Mutations in a nanobody designed against a clostridial CoA-binding protein

The target was a CoA-binding protein from Clostridia, or possibly one domain of it.

Target sequence: MEDLIQQMLSKKVWAVIGSFSGEGKYAYKIFKNLKKLGYRVFPINPKIKNVDGDTCYPDLESLPQIPEVVNLVTPPQVTEKIVGECIRLGIKYIWMQPGAESERAIKTAQNAGLNVIHDACVYSLTR

Starting nanobody sequence: QVQLQESGGGLVQPGGSLRLSCAASGTIRFIYNSGWYRQAPGKERELVASIFKDGDKNYAESVEGRFTISRDNVKNTLYLQMNSLKPEDTAMYYCRDVLSQSWGQGTQVTVSS

Predicted complex (target, then binder):
Amino acid sequence: MEDLIQQMLSKKVWAVIGSFSGEGKYAYKIFKNLKKLGYRVFPINPKIKNVDGDTCYPDLESLPQIPEVVNLVTPPQVTEKIVGECIRLGIKYIWMQPGAESERAIKTAQNAGLNVIHDACVYSLTR
Amino acid sequence: QVQLQESGGGLVQPGGSLRLSCAASGTIRFIYNSGWYRQAPGKERELVASIFKDGDKNYAESVEGRFTISRDNVKNTLYLQMNSLKPEDTAMYYCRDVLSQSWGQGTQVTVSS
């Protein structure tokens, strides 16, 4: 049986939610790494329109397709809100980066039956 | 550390063909997101072709129609068939699965008259 990291890294369509304002931002680094590895990656931030020439979307609902994995590089209170959106949209795989997690966000997602990673870093694995 | 070993490179004339192979040792399997990458001198490493768990394949625009990625899960080997080779295909070629987290030494492909 595959572990959860293996399951998520085998999915083709991802959303990365966070700040893309510079090369030091983890959401930007993760976006770049996943694109290099051939994933289809949607960057999400409500305040910008593109990242390196790719369309940046304001929210999950505005995406042209439902992502299979949502990678959260957000403050914990924003993470809590987005978990609710994932549940409503039927998204089953959530990956909370270090610093994005809260006990409440994790519990809400797990109680709804979502697959949650909250103790690993996508950037480290895709470097 | 698990090793990836590329082979099958060489010197070939324009229009020729080569087949690259990549063998993995240890626990590496070419299952999740496996690919061939290349790096020409002075350039960044770029994706050439990838194959996902479900068999979906992606190709760089510059190689589409000429290169074919495949894998053999029994032999734990990843392949790249390269046809109609051009001088711009000259590069060091590397294989990787997303979970391997490392790069091998690569195999040189040189396309020259």
């Amino acid at each position: 049986m595959e572990d959860l990291i293996q399951q998520m890294l085998s999915k083709k369509v991802w959303a990365v939610i966070g700040s893309f304002s510079g090369e030091g931002k983890y959401a930007y680094k993760i976006f770049k790494n996943l694109k290099k590895l051939g994933y289809r990656v949607f960057p999400i931030n409500p305040k910008i329109k593109n990242v390196d020439g790719d369309t940046c979307y304001p929210d999950l609902e505005s995406l042209p397709q439902i992502p299979e994995v949502v990678n959260l590089v957000t403050p914990p209170q924003v993470t809590e809100k987005i978990v609710g959106e994932c549940i409503r949209l039927g998204i089953k795989y959530i990956w909370m980066q270090p610093g994005a997690e809260s006990e409440r966000a994790i519990k809400t997602a797990q109680n709804a039956g979502l697959n949650v990673i909250h103790d690993a870093c996508v950037y480290s694995l895709t470097r | 550390q698990v090793q990836l070993q590329e082979s099958g490179g060489g010197l070939v004339q324009p229009g020729g063909s080569l087949r690259l192979s990549c063998a993995a040792s240890g626990t590496i399997r070419f299952i999740y997101n496996s690919g061939w990458y290349r790096q020409a001198p002075g350039k960044e490493r770029e994706l050439v072709a990838s194959i996902f768990k479900d068999g979906d394949k992606n190709y760089a625009e510059s190689v589409e129609g000429r290169f074919t990625i495949s894998r053999d899960n029994v032999k734990n080997t990843l392949y790249l068939q390269m046809n109609s080779l051009k001088p711009e295909d000259t590069a060091m070629y590397y294989c990787r699965d997303v979970l391997s987290q490392s790069w091998g030494q690569g195999t040189q492909v040189t396309v020259s008259s």

All structures described here, and all gains, losses and ties in binding, were computed rather than measured.

1. In the starting nanobody, the initial template, F to V at position 52 greatly reduced predicted binding. F52, in CDR2, had rested against K12 and Y39 in the target's loops, and the variant could not be placed reliably on the target. Valine was probably too short to cover the surface that the phenyl ring had spanned. The template was kept.

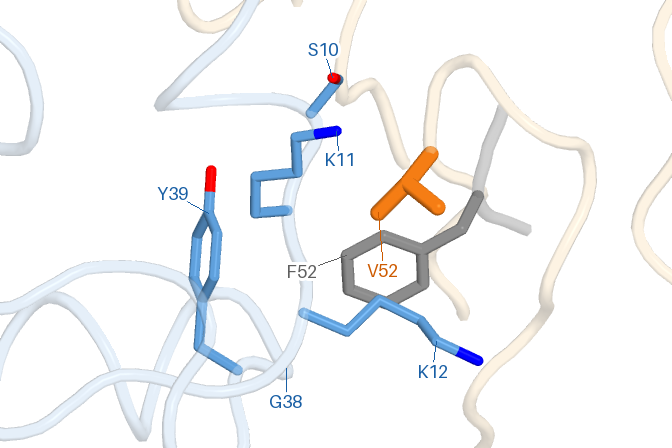
F to V at binder position 52 beside target S10, K11, K12, G38 and Y39, with the old side chain in gray, the new one in orange and the target's residues in blue. These views use one predicted model apiece and draw its polar contacts as dashes; the description keeps to bonds found in a majority of the models.

2. With F to Q at position 52, the target was predicted to be held far more weakly. No dependable binding mode emerged. Glutamine has more reach than valine, but its flexible, polar side chain was presumably a poor substitute for a flat hydrophobic ring against target K12 and Y39. F52 was retained.

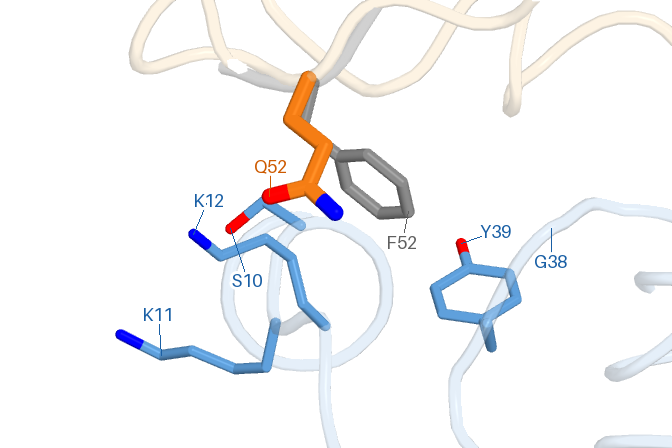
F to Q at binder position 52, overlaid on the template's pose, with target S10, K11, K12, G38 and Y39.

3. It appeared that Y to K at position 32 left modelled affinity much lower. Y32, in CDR1, had lain against target E2, Q6 and S10, whereas the variant's placement was uncertain. Although lysine might have paired with the acidic E2, a long, positively charged side chain seemed ill suited to this site. The mutation was discarded.

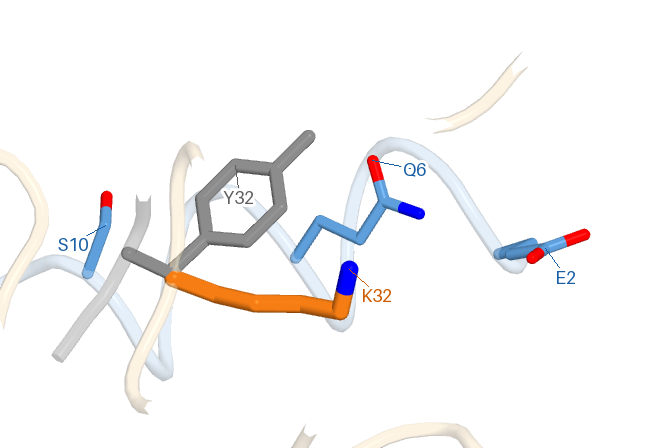
Y to K at binder position 32, with target E2, Q6 and S10.

4. In this binder, R to M at position 96 sharply reduced predicted binding. R96, in CDR3, had formed a hydrogen bond to the backbone of target R127. The methionine side chain cannot donate such a bond, which may explain why no well-defined complex was obtained. The template was unchanged.

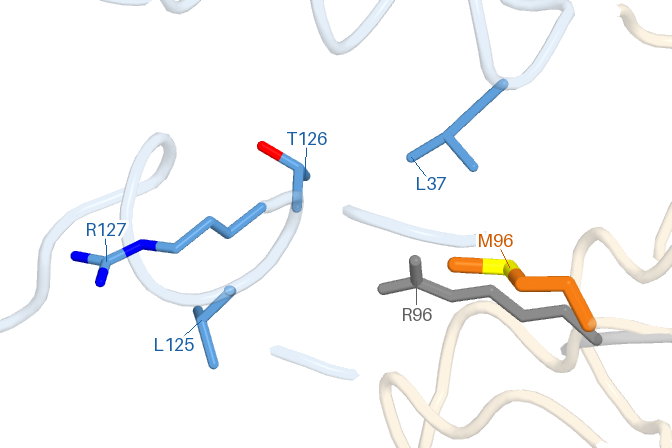
R to M at binder position 96, overlaid on the template's pose, with target L37, L125, T126 and R127.

5. With V to A at position 98, the hold on the target was expected to be far weaker. V98, in CDR3, had made a hydrophobic contact with L9 on a target helix. The variant had no reliable placement, but trimming the side chain to a methyl group plausibly left a gap there. V98 stayed.

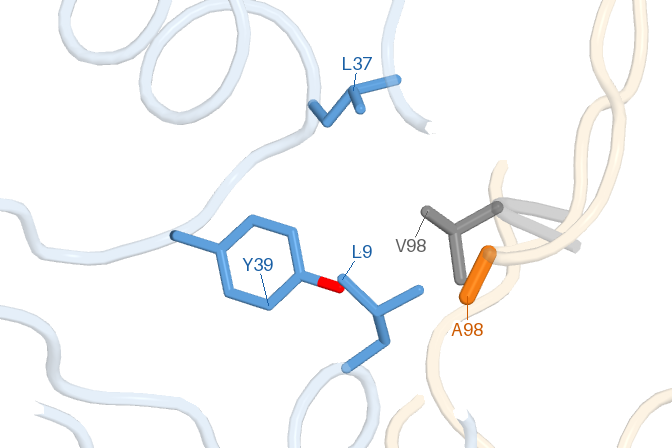
V to A at binder position 98, with target L9, L37 and Y39.

6. Together, N to A at position 33 and K to R at position 53 left computed affinity much lower. Binder N33 had hydrogen-bonded to the backbone of target L37 and touched Y39, while binder K53 had formed a salt bridge with target E2 and touched S10. Alanine removed the amide and arginine preserved the charge, but the complex was poorly defined and neither mutation could be blamed alone. Both were dropped.

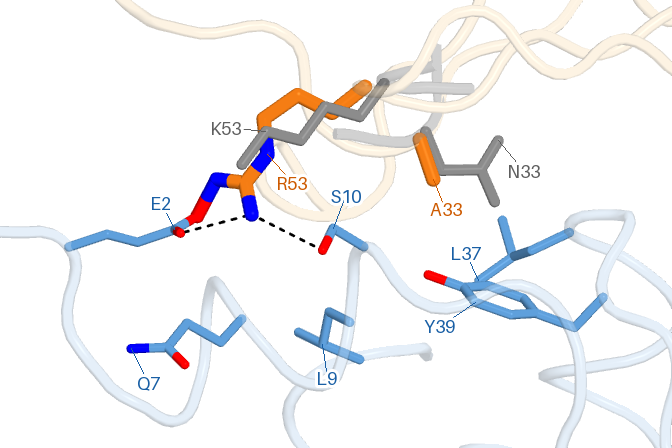
N to A at binder position 33 and K to R at position 53, with target E2, Q7, L9, S10, L37 and Y39.

7. In this binder, F to I at position 52 greatly reduced predicted binding. The packing against target K12 and Y39 gave way to an unresolved binding mode. Since isoleucine is strongly hydrophobic, the result suggested that the ring's size or flat shape mattered as well as its nonpolar character. The starting design remained the template.

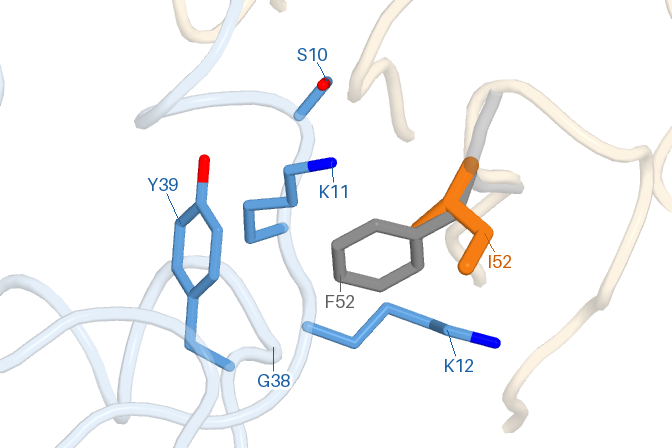
F to I at binder position 52, overlaid on the template's pose, with target S10, K11, K12, G38 and Y39.

8. With K to T at position 57, the target was predicted to be held more tightly. Neither residue made a persistent target contact from this CDR2 position. Elsewhere, binder R96 gained packing against target L37, but the contacts did not reveal how the mutation brought this about. The variant became the template.

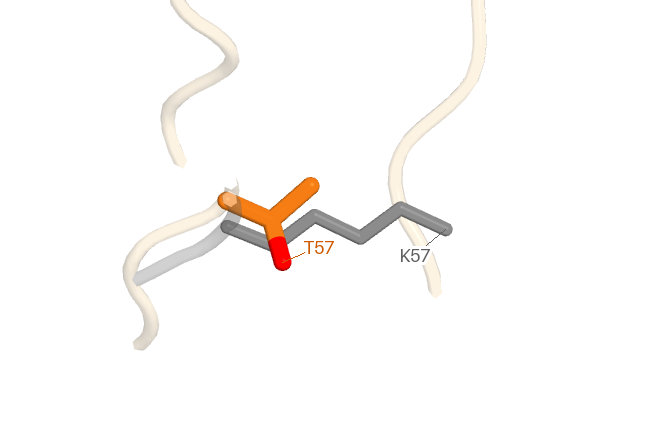
K to T at binder position 57, with no target residue near enough to be drawn.

9. It seemed that Y to N at position 32, combined with D to S at position 54, left modelled affinity higher. In the template, Y32 had hydrogen-bonded to target Q6 and lain against Q6 and S10; the smaller N32 kept only the S10 contact. S54 had no lasting contact, and the salt bridges from binder D54 and D56 to target K12 disappeared. In exchange, binder F52 reached target K11, and binder N58 hydrogen-bonded to the backbone of target G38. The smaller side chains may have let CDR2 settle differently against the target's loops, although their effects were not separated. Both mutations were carried forward.

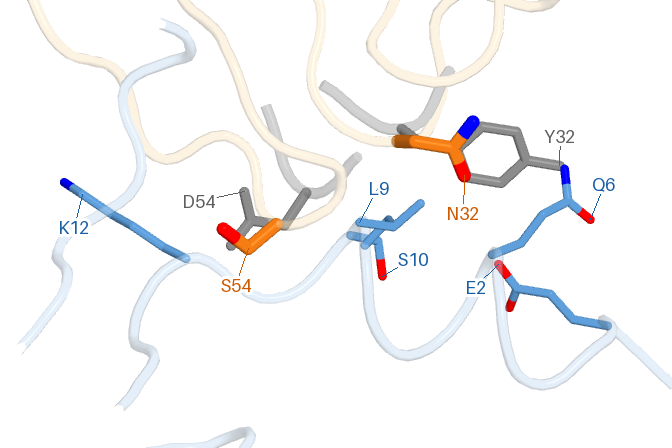
Y to N at binder position 32 and D to S at position 54, with target E2, Q6, L9, S10 and K12.

10. In the new template, F to G at position 52 severely reduced predicted binding. The ring had by then been in contact with target K11, K12, G38 and Y39. Glycine offered no side chain to fill that space and may also have loosened CDR2, and no trustworthy complex was found. F52 was kept.

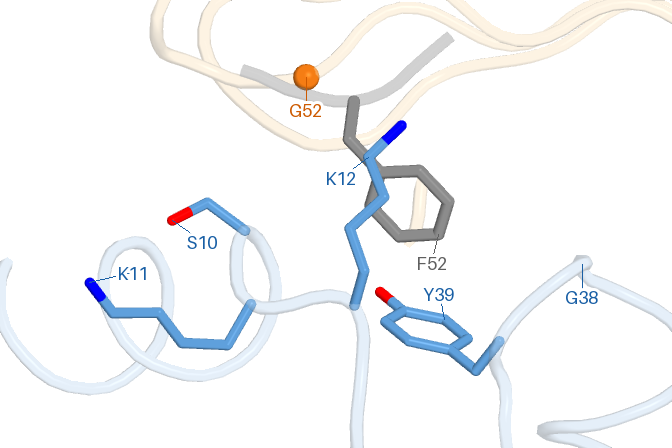
F to G at binder position 52, with target S10, K11, K12, G38 and Y39.

11. With N to L at position 33 and Q to L at position 101, the target was expected to be held far more weakly. Binder N33 and Q101 had hydrogen-bonded to the target backbone at L37 and S124, and touched target Y39 and L125, respectively. Leucine side chains cannot make those bonds, a possible reason why the variant lacked a clear placement. The share of each mutation was unknown, and neither was retained.

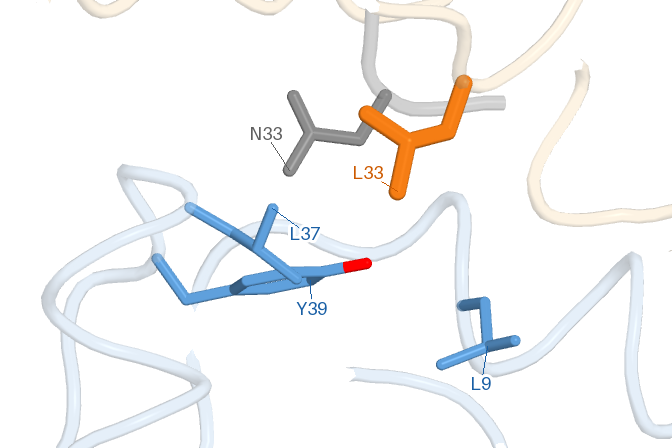
N to L at binder position 33, with target L9, L37 and Y39.

12. It appeared that N to S at position 32 left computed affinity higher. Asparagine had touched only target S10, whereas serine touched both L9 and S10, and binder V98 gained contact with target L37. The shorter side chain perhaps allowed CDR1 to sit closer to the target helix. This variant became the template.

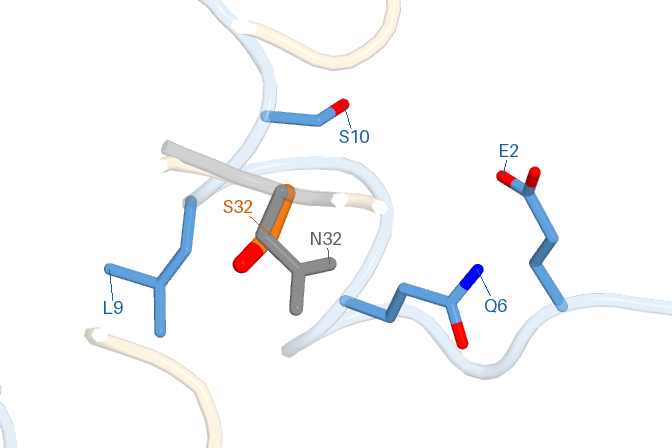
N to S at binder position 32, with target E2, Q6, L9 and S10.

13. In this updated binder, F to I at position 52 again greatly reduced predicted binding. F52 had been lodged against target K11, K12 and Y39, and its replacement left the complex ill defined. The intervening mutations had apparently not relieved the need for the ring. The template stood.

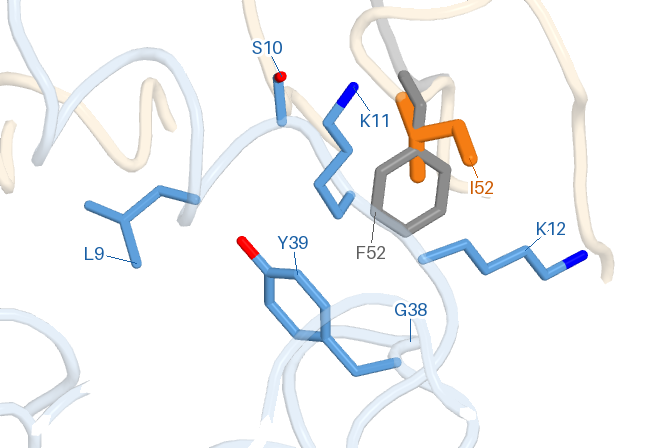
F to I at binder position 52, overlaid on the template's pose, with target L9, S10, K11, K12, G38 and Y39.

14. With I to V at position 31, the target was predicted to be held about as tightly as before. Both side chains, in CDR1, leaned on target Q6, so the additional carbon of isoleucine seemed to contribute little. The template kept I31.

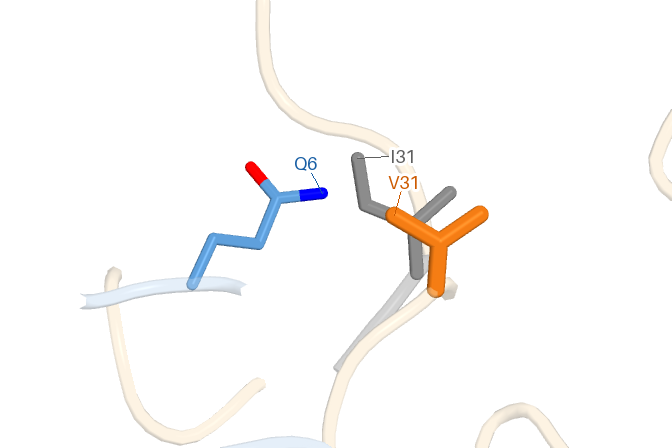
I to V at binder position 31, with target Q6.

15. It seemed that I to L at position 31 left modelled affinity roughly where it was. Isoleucine had rested on target Q6, while the differently branched leucine only grazed Q6 and S10. That a looser contact was tolerated suggested a peripheral position. The mutation was not adopted.

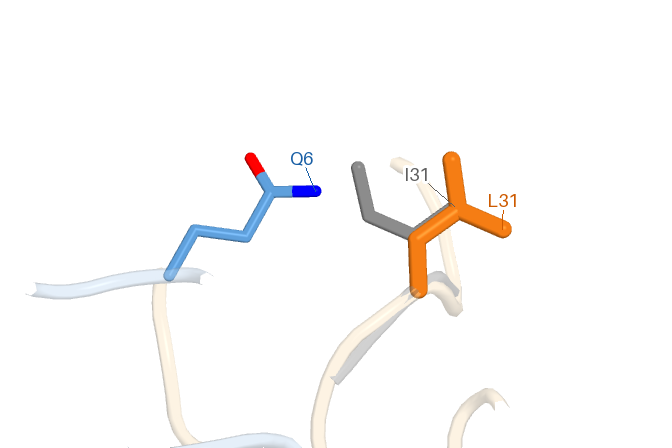
I to L at binder position 31, with target Q6.

16. In this binder, N to T at position 58 boosted predicted binding. Threonine preserved the hydrogen bond from CDR2 to the backbone of target G38 and also nestled against that residue. Binder S50 gained a hydrogen bond to the backbone of target L37, and binder F52 regained contact with G38, while binder S32 and V98 lost contact with target L9. The compact, branched threonine may have fitted well against the exposed glycine backbone, outweighing the loss at the helix. The mutation entered the template.

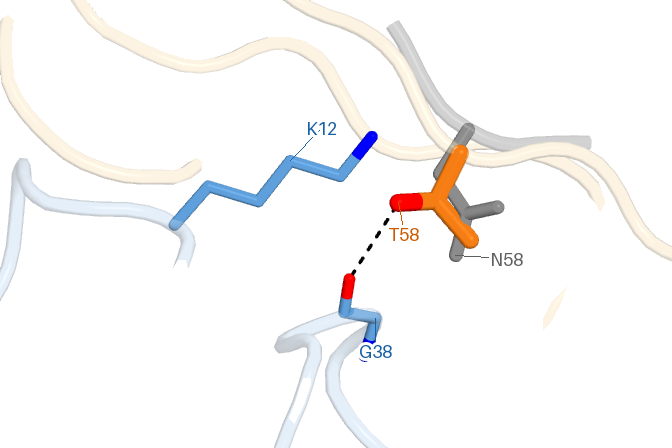
N to T at binder position 58, with target K12 and G38.

17. With I to L at position 31 in the template carrying T58, the expected hold on the target was essentially unchanged. Leucine again only brushed target Q6 and S10, in place of the firmer contact of isoleucine with Q6, consistent with a minor role for this position. I31 was retained.

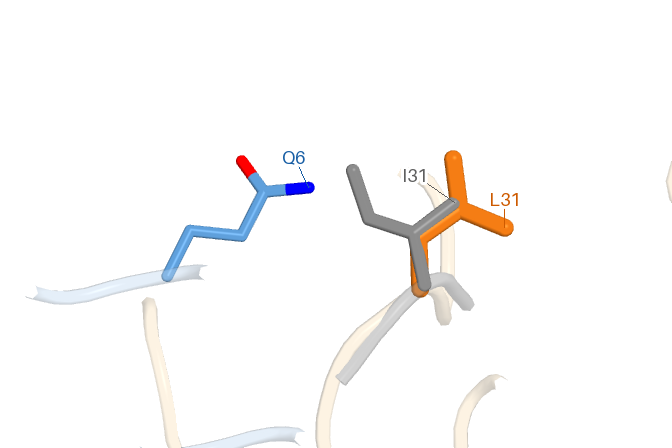
I to L at position 31 of the binder carrying T58, with target Q6.

The best design was variant 16, which had a confidently modelled interface and was predicted to bind far better than the starting nanobody. It carried Y to S at position 32, D to S at position 54, K to T at position 57 and N to T at position 58, numbered sequentially along the chain and not by an antibody scheme.

Final nanobody sequence: QVQLQESGGGLVQPGGSLRLSCAASGTIRFISNSGWYRQAPGKERELVASIFKSGDTTYAESVEGRFTISRDNVKNTLYLQMNSLKPEDTAMYYCRDVLSQSWGQGTQVTVSS

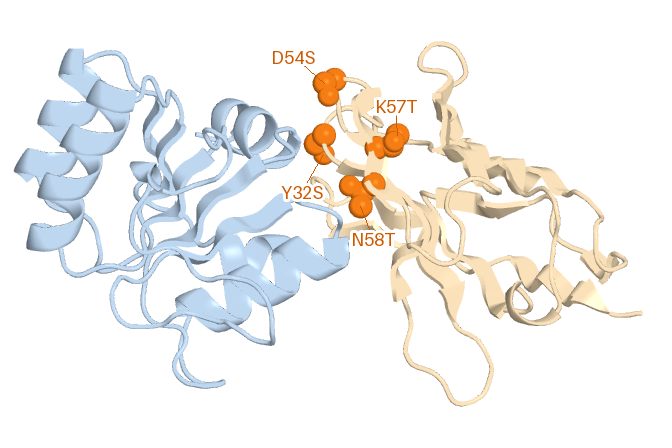
The whole final complex, with the target in pale blue, the binder in pale orange and the side chains that differ from the start as orange spheres.

Against this target, the predictions most clearly favored phenylalanine at binder position 52, set against target K11, K12, G38 and Y39. Around it they favored compact polar residues that bonded to the target backbone: binder N33 and S50 to L37, and binder T58 to G38. In the final model, N33 also hydrogen-bonded to target Y39, and the backbone of binder T57 to target K12. In CDR3, the predictions favored arginine at position 96, bonded to the backbone of target R127, and valine at position 98; both joined the binder's framework Y37 in packing against target L37. Binder L99 covered target I5 and Q6, and binder Q101 lay against target L125. The case for L99, S50 and Y37 rested on contacts alone, and N33 and Q101 were changed only in paired mutations.

At binder position 32, next to target S10, a small polar side chain fared best, while position 31 accepted isoleucine, valine or leucine about equally. The starting salt bridges to target E2 and K12 were absent from the final model and appeared dispensable. The predictions argued against replacing the binder's F52 with an aliphatic residue, glutamine or glycine, and against lysine at position 32, methionine at position 96 or alanine at position 98. Less certainly, they also disfavored exchanging the amides at positions 33 and 101 for nonpolar side chains.